Client: A tryptophan sits on a helix at this site on the target, a bacterial DUF433 domain-containing protein. What should a 92-residue minibinder offer the surface around it?

Target sequence: MSAFDWSDCPAVERVPGKVSGAWLFKDTRVPVKALFQNLEGGATVDEFLDWFPGVARAQVDAVLDHHCRP

Starting binder: DLPDGYSVELTVEVDEDGRMTFITLTVLKDGVPVDKGDLYIARHKDKIQALIFIGGLSEKSKEVVIKVANEIIEEYRKRGYEVIVRIFPDNQ

The predicted pose of the binder on its target:
Amino acid sequence: MSAFDWSDCPAVERVPGKVSGAWLFKDTRVPVKALFQNLEGGATVDEFLDWFPGVARAQVDAVLDHHCRP
Amino acid sequence: DLPDGYSVELTVEVDEDGRMTFITLTVLKDGVPVDKGDLYIARHKDKIQALIFIGGLSEKSKEVVIKVANEIIEEYRKRGYEVIVRIFPDNQ
């Protein structure tokens, strides 16, 4: 699987030297990939937000809107 | 059983709510820091997601970080947590 390009998504960031340069939810240490891994494992968005309380619902919504558009 | 001359120094930070623990694993070769990995522990009920970050590390440092992270993860399992392990980058 190739990595998805998040550069146009305002809710995410990649910062050199932070968490090995992974795409993160902005102002958090939580990788965007963790959302998709949790959803694939059967978690709801509400459950994901309970796991990672530093992430805001609006950030998840922005990521899902960006990713789900083909 | 780390490779000869290798050791790890742990730096631990807990978030405001105590729900996430951020562990920096500094890899030392003969007492000199050579690489840094990360282990983030997210807690929810009796479950843990352990996120291991090894991007940009040498192959030896990846081995060292994963070994130490797994030892820490096993301590959580011994305490009754179900631990889901995720390694980054995930490009396989």

Consultant: Every structure and outcome here is computed, a judgment of modelled interface quality that no experiment supports. Each round is compared with the parent sequence, meaning the best design so far.

Client: What does Leu51→Tyr, on the binder's fourth strand, do?

Consultant: Predicted binding is about the same. Neither version settles into a reliable position on the target, so there are no contacts to interpret.

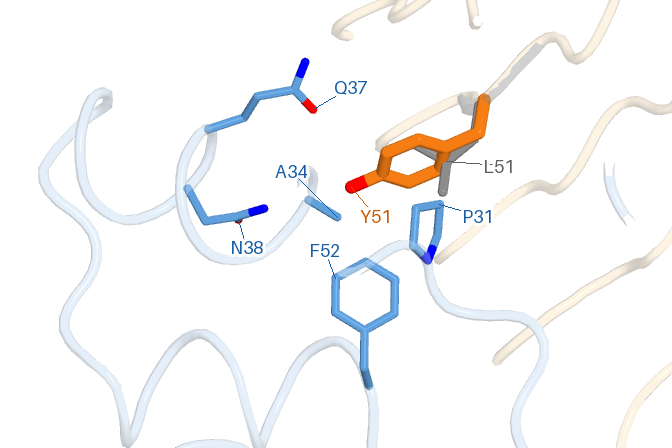
Leu51→Tyr near target Pro31, Asn38 and Phe52, with the old side chain gray, the new one orange and target residues blue. The close-ups each come from a single predicted structure, whose polar contacts are dashed; the description keeps to bonds found in a majority of the models.

Client: And Ile48→Val/Phe53→Val, on that same strand?

Consultant: The predicted effect is neutral. Both side chains shrink while staying hydrophobic, and the binder's placement remains uncertain.

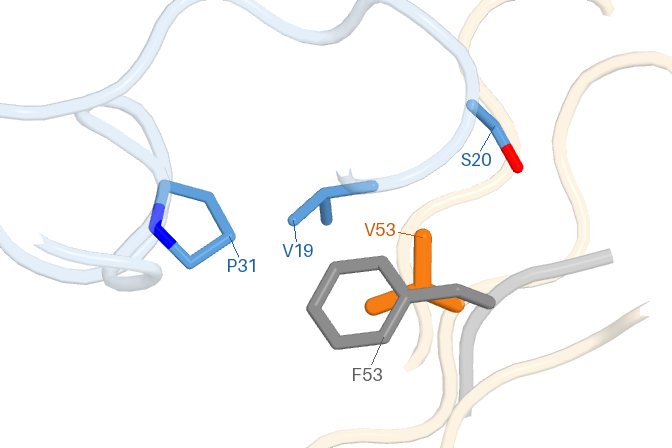
Phe53→Val with target Val19, Ser20 and Pro31.

Client: What about Glu13→Asp, on the first strand?

Consultant: No real change in binding is expected. The acid is one carbon shorter, and there is still no dependable model of the complex.

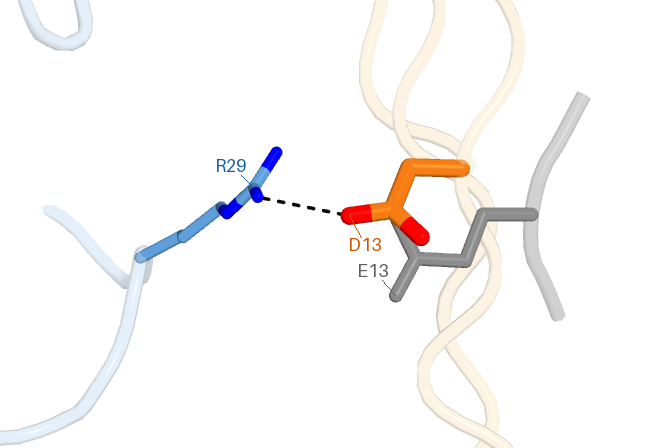
Glu13→Asp beside target Arg29.

Client: How does Phe88→Leu, on the fifth strand, fare?

Consultant: It is expected to bind much like the parent sequence. With either the ring or the branched chain, the docking is too uncertain to read.

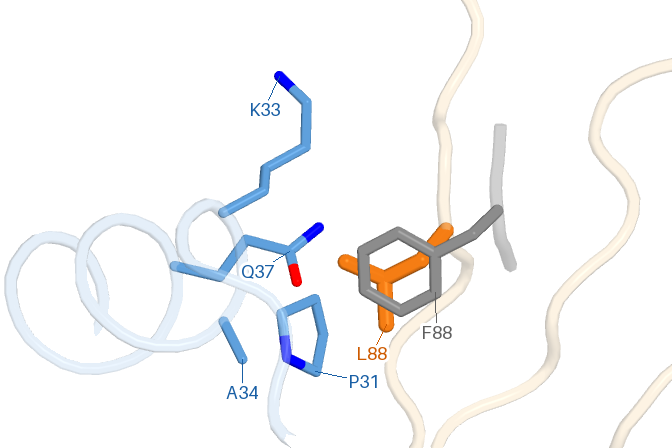
Phe88→Leu with target Pro31, Lys33, Ala34 and Gln37.

Client: And Glu13→Leu/Gln49→Phe, on the first and fourth strands?

Consultant: The pair is predicted to impair binding. Two polar side chains turn hydrophobic, but without a trustworthy structure, contacts cannot explain the loss. The start remains the parent sequence.

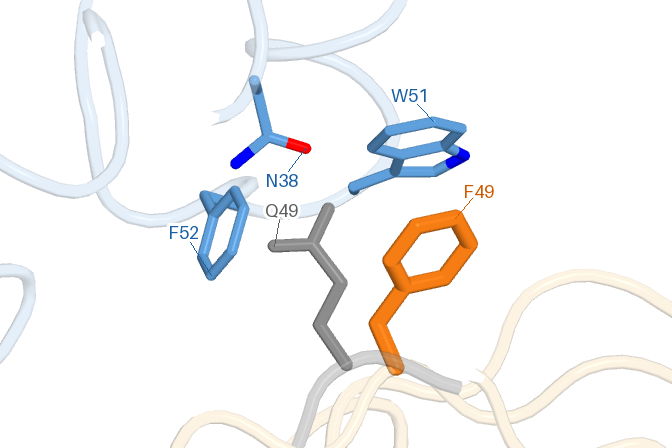
Gln49→Phe with target Asn38, Trp51 and Phe52.

Client: What comes of Tyr40→Leu, on the third strand?

Consultant: This replacement is predicted to stabilize the complex, and it is carried forward. The binder now takes a well-defined position, with its Leu40 against target Val30. A smaller, purely hydrophobic side chain plausibly fits where tyrosine's ring and hydroxyl do not.

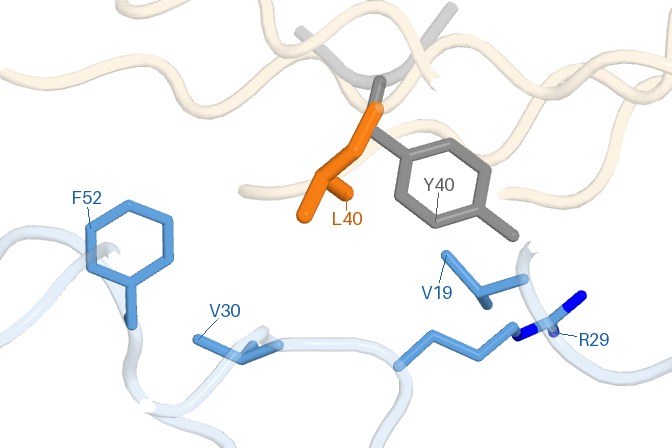
Tyr40→Leu with target Val19, Arg29, Val30 and Phe52.

Client: What about Asp90→Glu, in the loop near the binder's C-terminus?

Consultant: Predicted binding holds level, so Asp90 stays. Its salt bridge to target Lys33 gives way to a hydrogen bond from glutamate to target Gln37, perhaps an even trade.

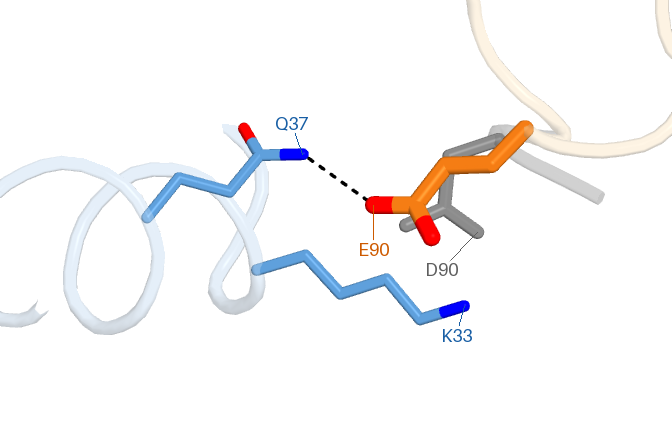
Asp90→Glu with target Lys33 and Gln37.

Client: How does Glu13→Asp do with Leu40 in the binder?

Consultant: The predicted effect is neutral, and the replacement is set aside. Either acid forms a salt bridge with target Arg29.

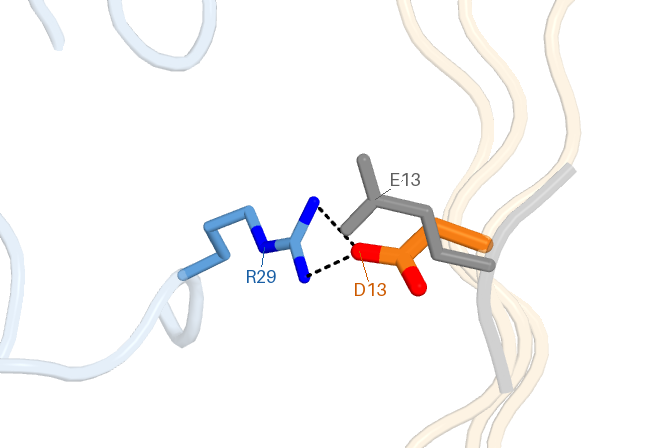
Glu13→Asp and target Arg29.

Client: And His44→Tyr, on the third strand?

Consultant: It is expected to be a comparable binder, so histidine stays. Both rings lie against target Asp50 and Trp51, and the larger one finds no new partner.

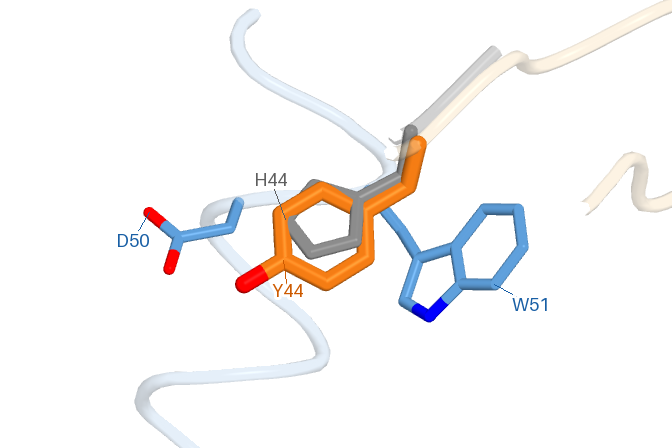
His44→Tyr with target Asp50 and Trp51.

Client: What does Asp17→Thr do in the loop after the first strand?

Consultant: It is predicted to improve binding and joins the parent sequence. Aspartate has no lasting contact with the target, whereas threonine rests on target Pro53. Binder Phe53 also gains contact with target Ala22. Threonine's methyl group probably suits the nonpolar proline ring better than a charge does.

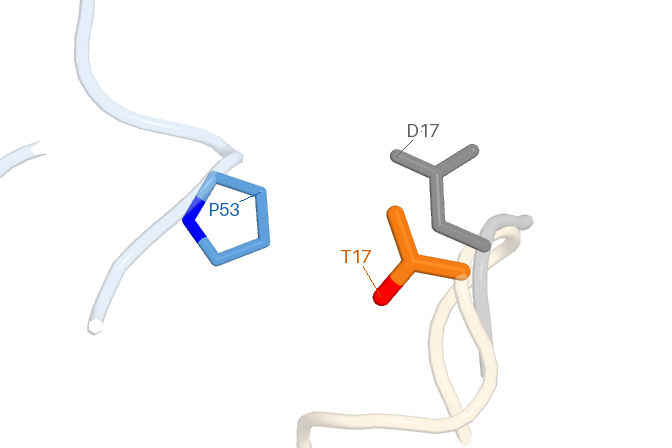
Asp17→Thr beside target Pro53.

Client: And Met20→Gly, on the second strand?

Consultant: That is predicted to destabilize the complex. Methionine nestles against target Val30, Phe52 and Pro53, while glycine holds on to nothing. Binder Arg19 also loses target Pro53, and binder Asp38 loses target Val19 and its hydrogen bond to the target's Ser20 backbone. Binder Phe22 picks up target Val19, apparently too little to make up for uncovering a hydrophobic patch.

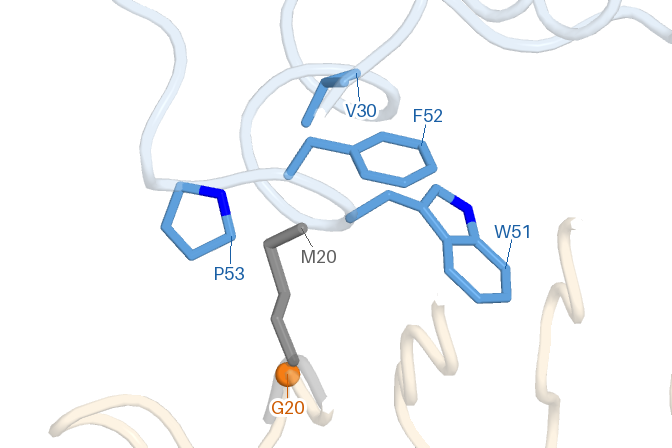
Met20→Gly with target Val30, Trp51, Phe52 and Pro53.

Client: How about Phe22→Tyr/His44→Lys, on the second and third strands?

Consultant: A weaker binder is expected, so neither is kept. Tyrosine lies against target Arg29 as phenylalanine does. Lysine retains histidine's contacts with target Asp50 and Trp51 and adds a salt bridge to that aspartate. However, binder Asp38 parts from target Val19, and binder Phe53 from target Ala22. Those losses may outweigh the bridge, though neither replacement can be blamed alone.

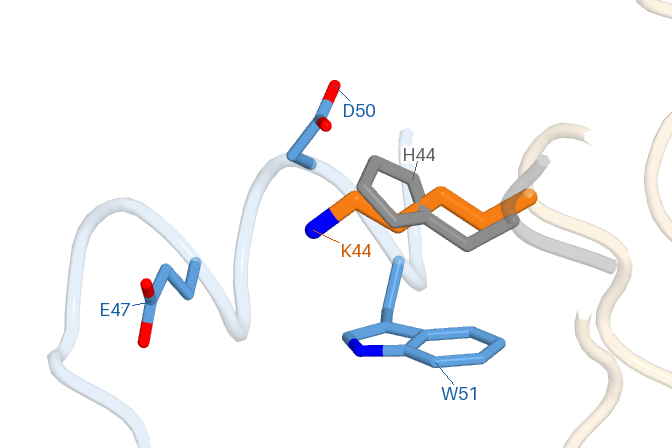
His44→Lys with target Glu47, Asp50 and Trp51.

Client: What does Glu13→Asp do on the current parent sequence?

Consultant: Here the predicted effect is positive, and Asp13 is kept. The salt bridge to target Arg29 persists, and binder Phe53 gains contact with target Ser20. Only binder Thr17 has been added since this replacement last came out neutral, so the shorter acid may suit that context, but the contacts do not clearly explain the difference.

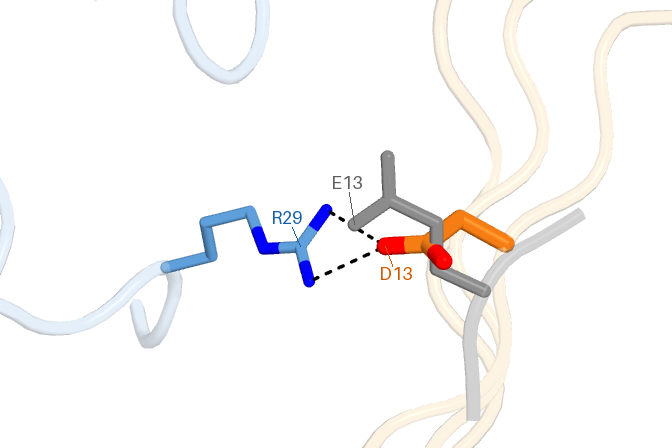
Glu13→Asp next to target Arg29.

Client: And Phe22→Glu?

Consultant: Binding is predicted to be impaired. Glutamate keeps the ring's contact with target Arg29, adds a salt bridge to it, and both touches target Val19 and hydrogen-bonds to its backbone. Yet binder Met20 loses target Pro53, and binder Gln49 loses target Phe52. The new polar bonds may not repay that lost packing and the cost of stripping water from a charge.

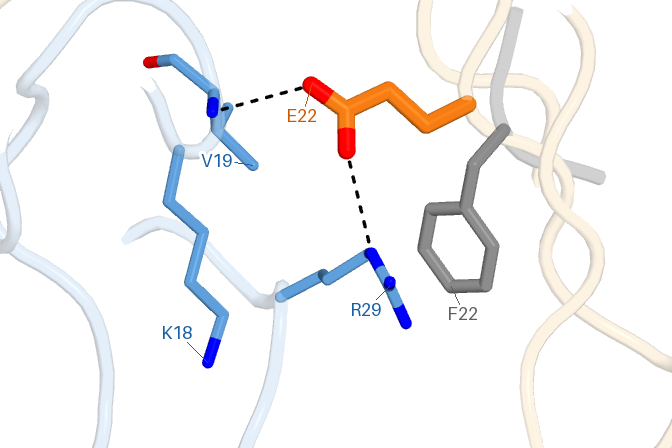
Phe22→Glu with target Lys18, Val19 and Arg29.

Client: What about Asp38→Asn/Gln92→Asp, on the third strand and at the C-terminus?

Consultant: The predicted effect is negative. Asparagine keeps the contact with target Val19 and a hydrogen bond to target Ser20, but drops the bond to that serine's backbone. Binder residue 92 leaves target Ala3 for a salt bridge with target Arg14 and a backbone hydrogen bond to target Lys33. Nearby, binder Asp90 pairs with that lysine, and the binder's Asn91 backbone bonds to that arginine. Meanwhile, binder Ala42 loses target Trp51, and binder Phe53 loses target Ser20. The tail may gain its contacts at the expense of the strands, though the two replacements cannot be separated.

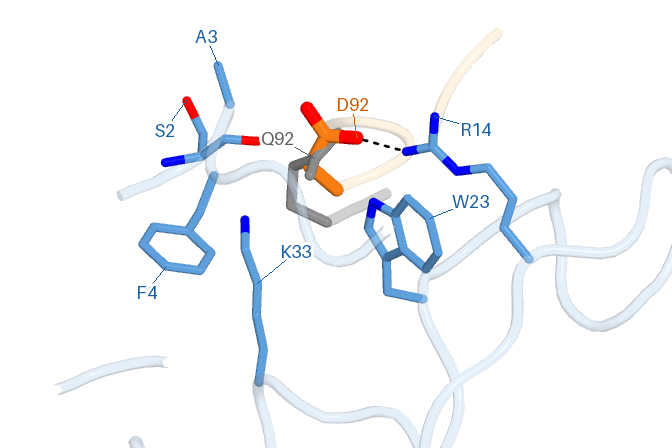
Gln92→Asp with target Ala3, Arg14, Trp23 and Lys33.

Client: And Asn91→Ser, in that tail?

Consultant: This is expected to be a far weaker binder. Asparagine leans on target Ser20 and hydrogen-bonds to its backbone, while serine, probably too short, makes no stable contact. Binder Ala42 and Phe53 again lose target Trp51 and Ser20, respectively, which suggests that Asn91 helps seat the whole binder.

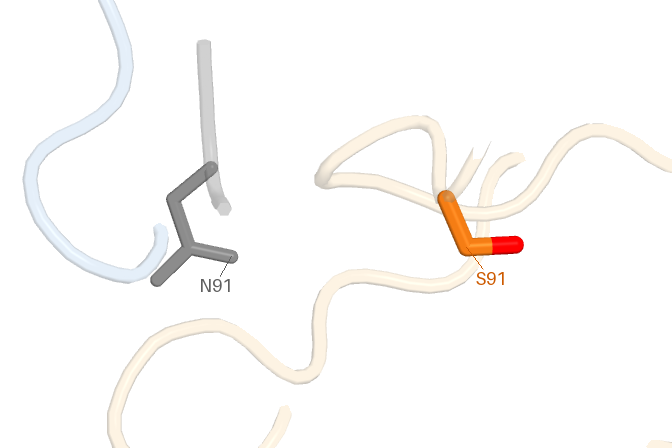
Asn91→Ser, with the old binder laid onto the new pose and no target residue near enough to draw.

Client: How does His44→Arg/Ile48→Val fare?

Consultant: Together they are expected to make a stronger binder, and both are carried forward. Arginine keeps the contacts with target Asp50 and Trp51, forms a salt bridge to that aspartate and reaches target Glu47. Binder residue 48 only grazes target Trp51 either way, and binder Phe53 lets go of target Ser20. A long, positive side chain plausibly suits this acidic helix, but the gain belongs to the pair.

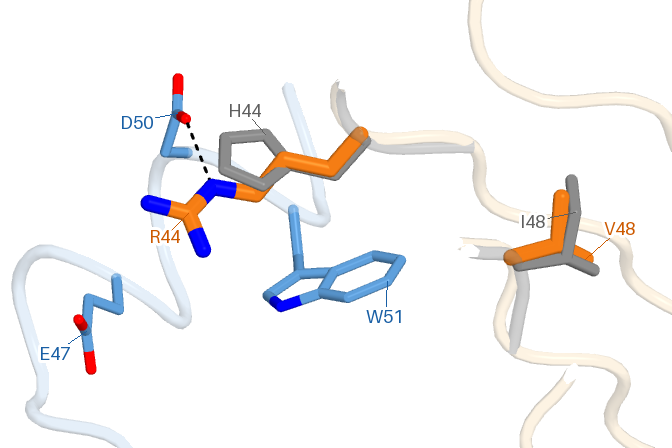
His44→Arg/Ile48→Val with target Glu47, Asp50 and Trp51.

Client: And Arg44→Lys?

Consultant: It is predicted to destabilize the complex, so arginine stays. Lysine preserves the salt bridge to target Asp50 and the contact with target Trp51 but no longer touches target Glu47. Charge alone seems insufficient, and arginine's longer reach and broad, flat tip may be what matters.

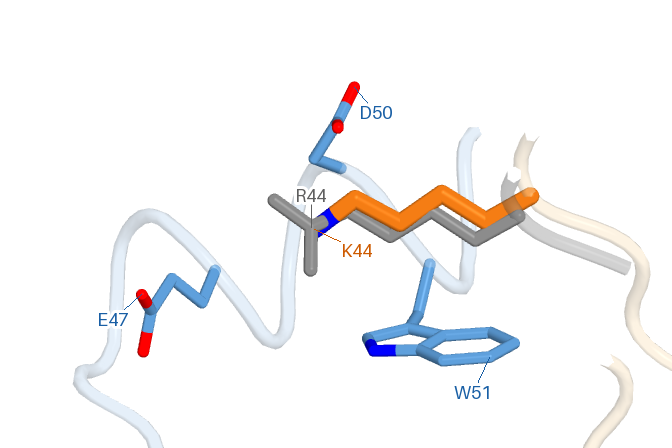
Arg44→Lys with target Glu47, Asp50 and Trp51.

Client: Which design comes out best overall?

Consultant: The one carrying Glu13→Asp/Asp17→Thr/Tyr40→Leu/His44→Arg/Ile48→Val. It is expected to be a far stronger binder than the start, and its interface is modelled with confidence.

Its sequence: DLPDGYSVELTVDVDETGRMTFITLTVLKDGVPVDKGDLLIARRKDKVQALIFIGGLSEKSKEVVIKVANEIIEEYRKRGYEVIVRIFPDNQ

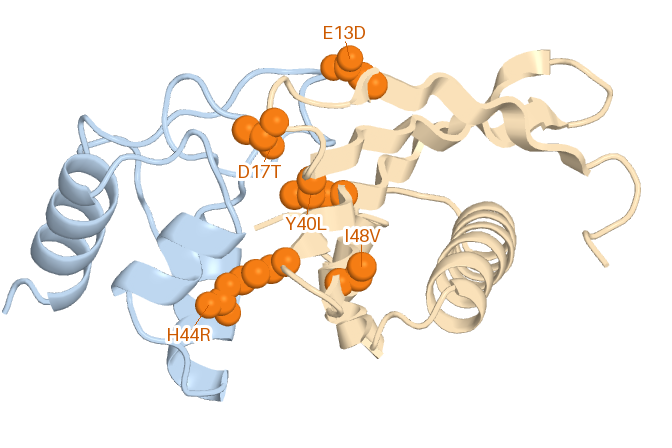
The whole final complex, with the target pale blue, the binder pale orange and side chains that differ from the start as orange spheres.

Client: So what does this target want from a binder?

Consultant: The predictions favor nonpolar cover for the target's Val30, Pro31, Trp51, Phe52 and Pro53, supplied by binder Thr17, Met20, Ala42, Leu51, Phe53 and Phe88. They also favor leucine over tyrosine at binder position 40, which first gives a defined complex, although it is not among the final design's steady contacts.

Around that patch, they favor well-placed polar groups. Target Arg29 takes an acid at binder position 13, preferably aspartate in the final context, and phenylalanine at 22. Target Ser20 takes hydrogen bonds from binder Asp38 and Asn91, and target Asn38 one from binder Gln49. The target's Glu47 and Asp50 suit arginine at binder position 44.

On the binder, the predictions argue against glycine at 20, glutamate at 22, lysine in place of Arg44 and, above all, serine at 91. They also caution against adding salt bridges at the cost of packing elsewhere.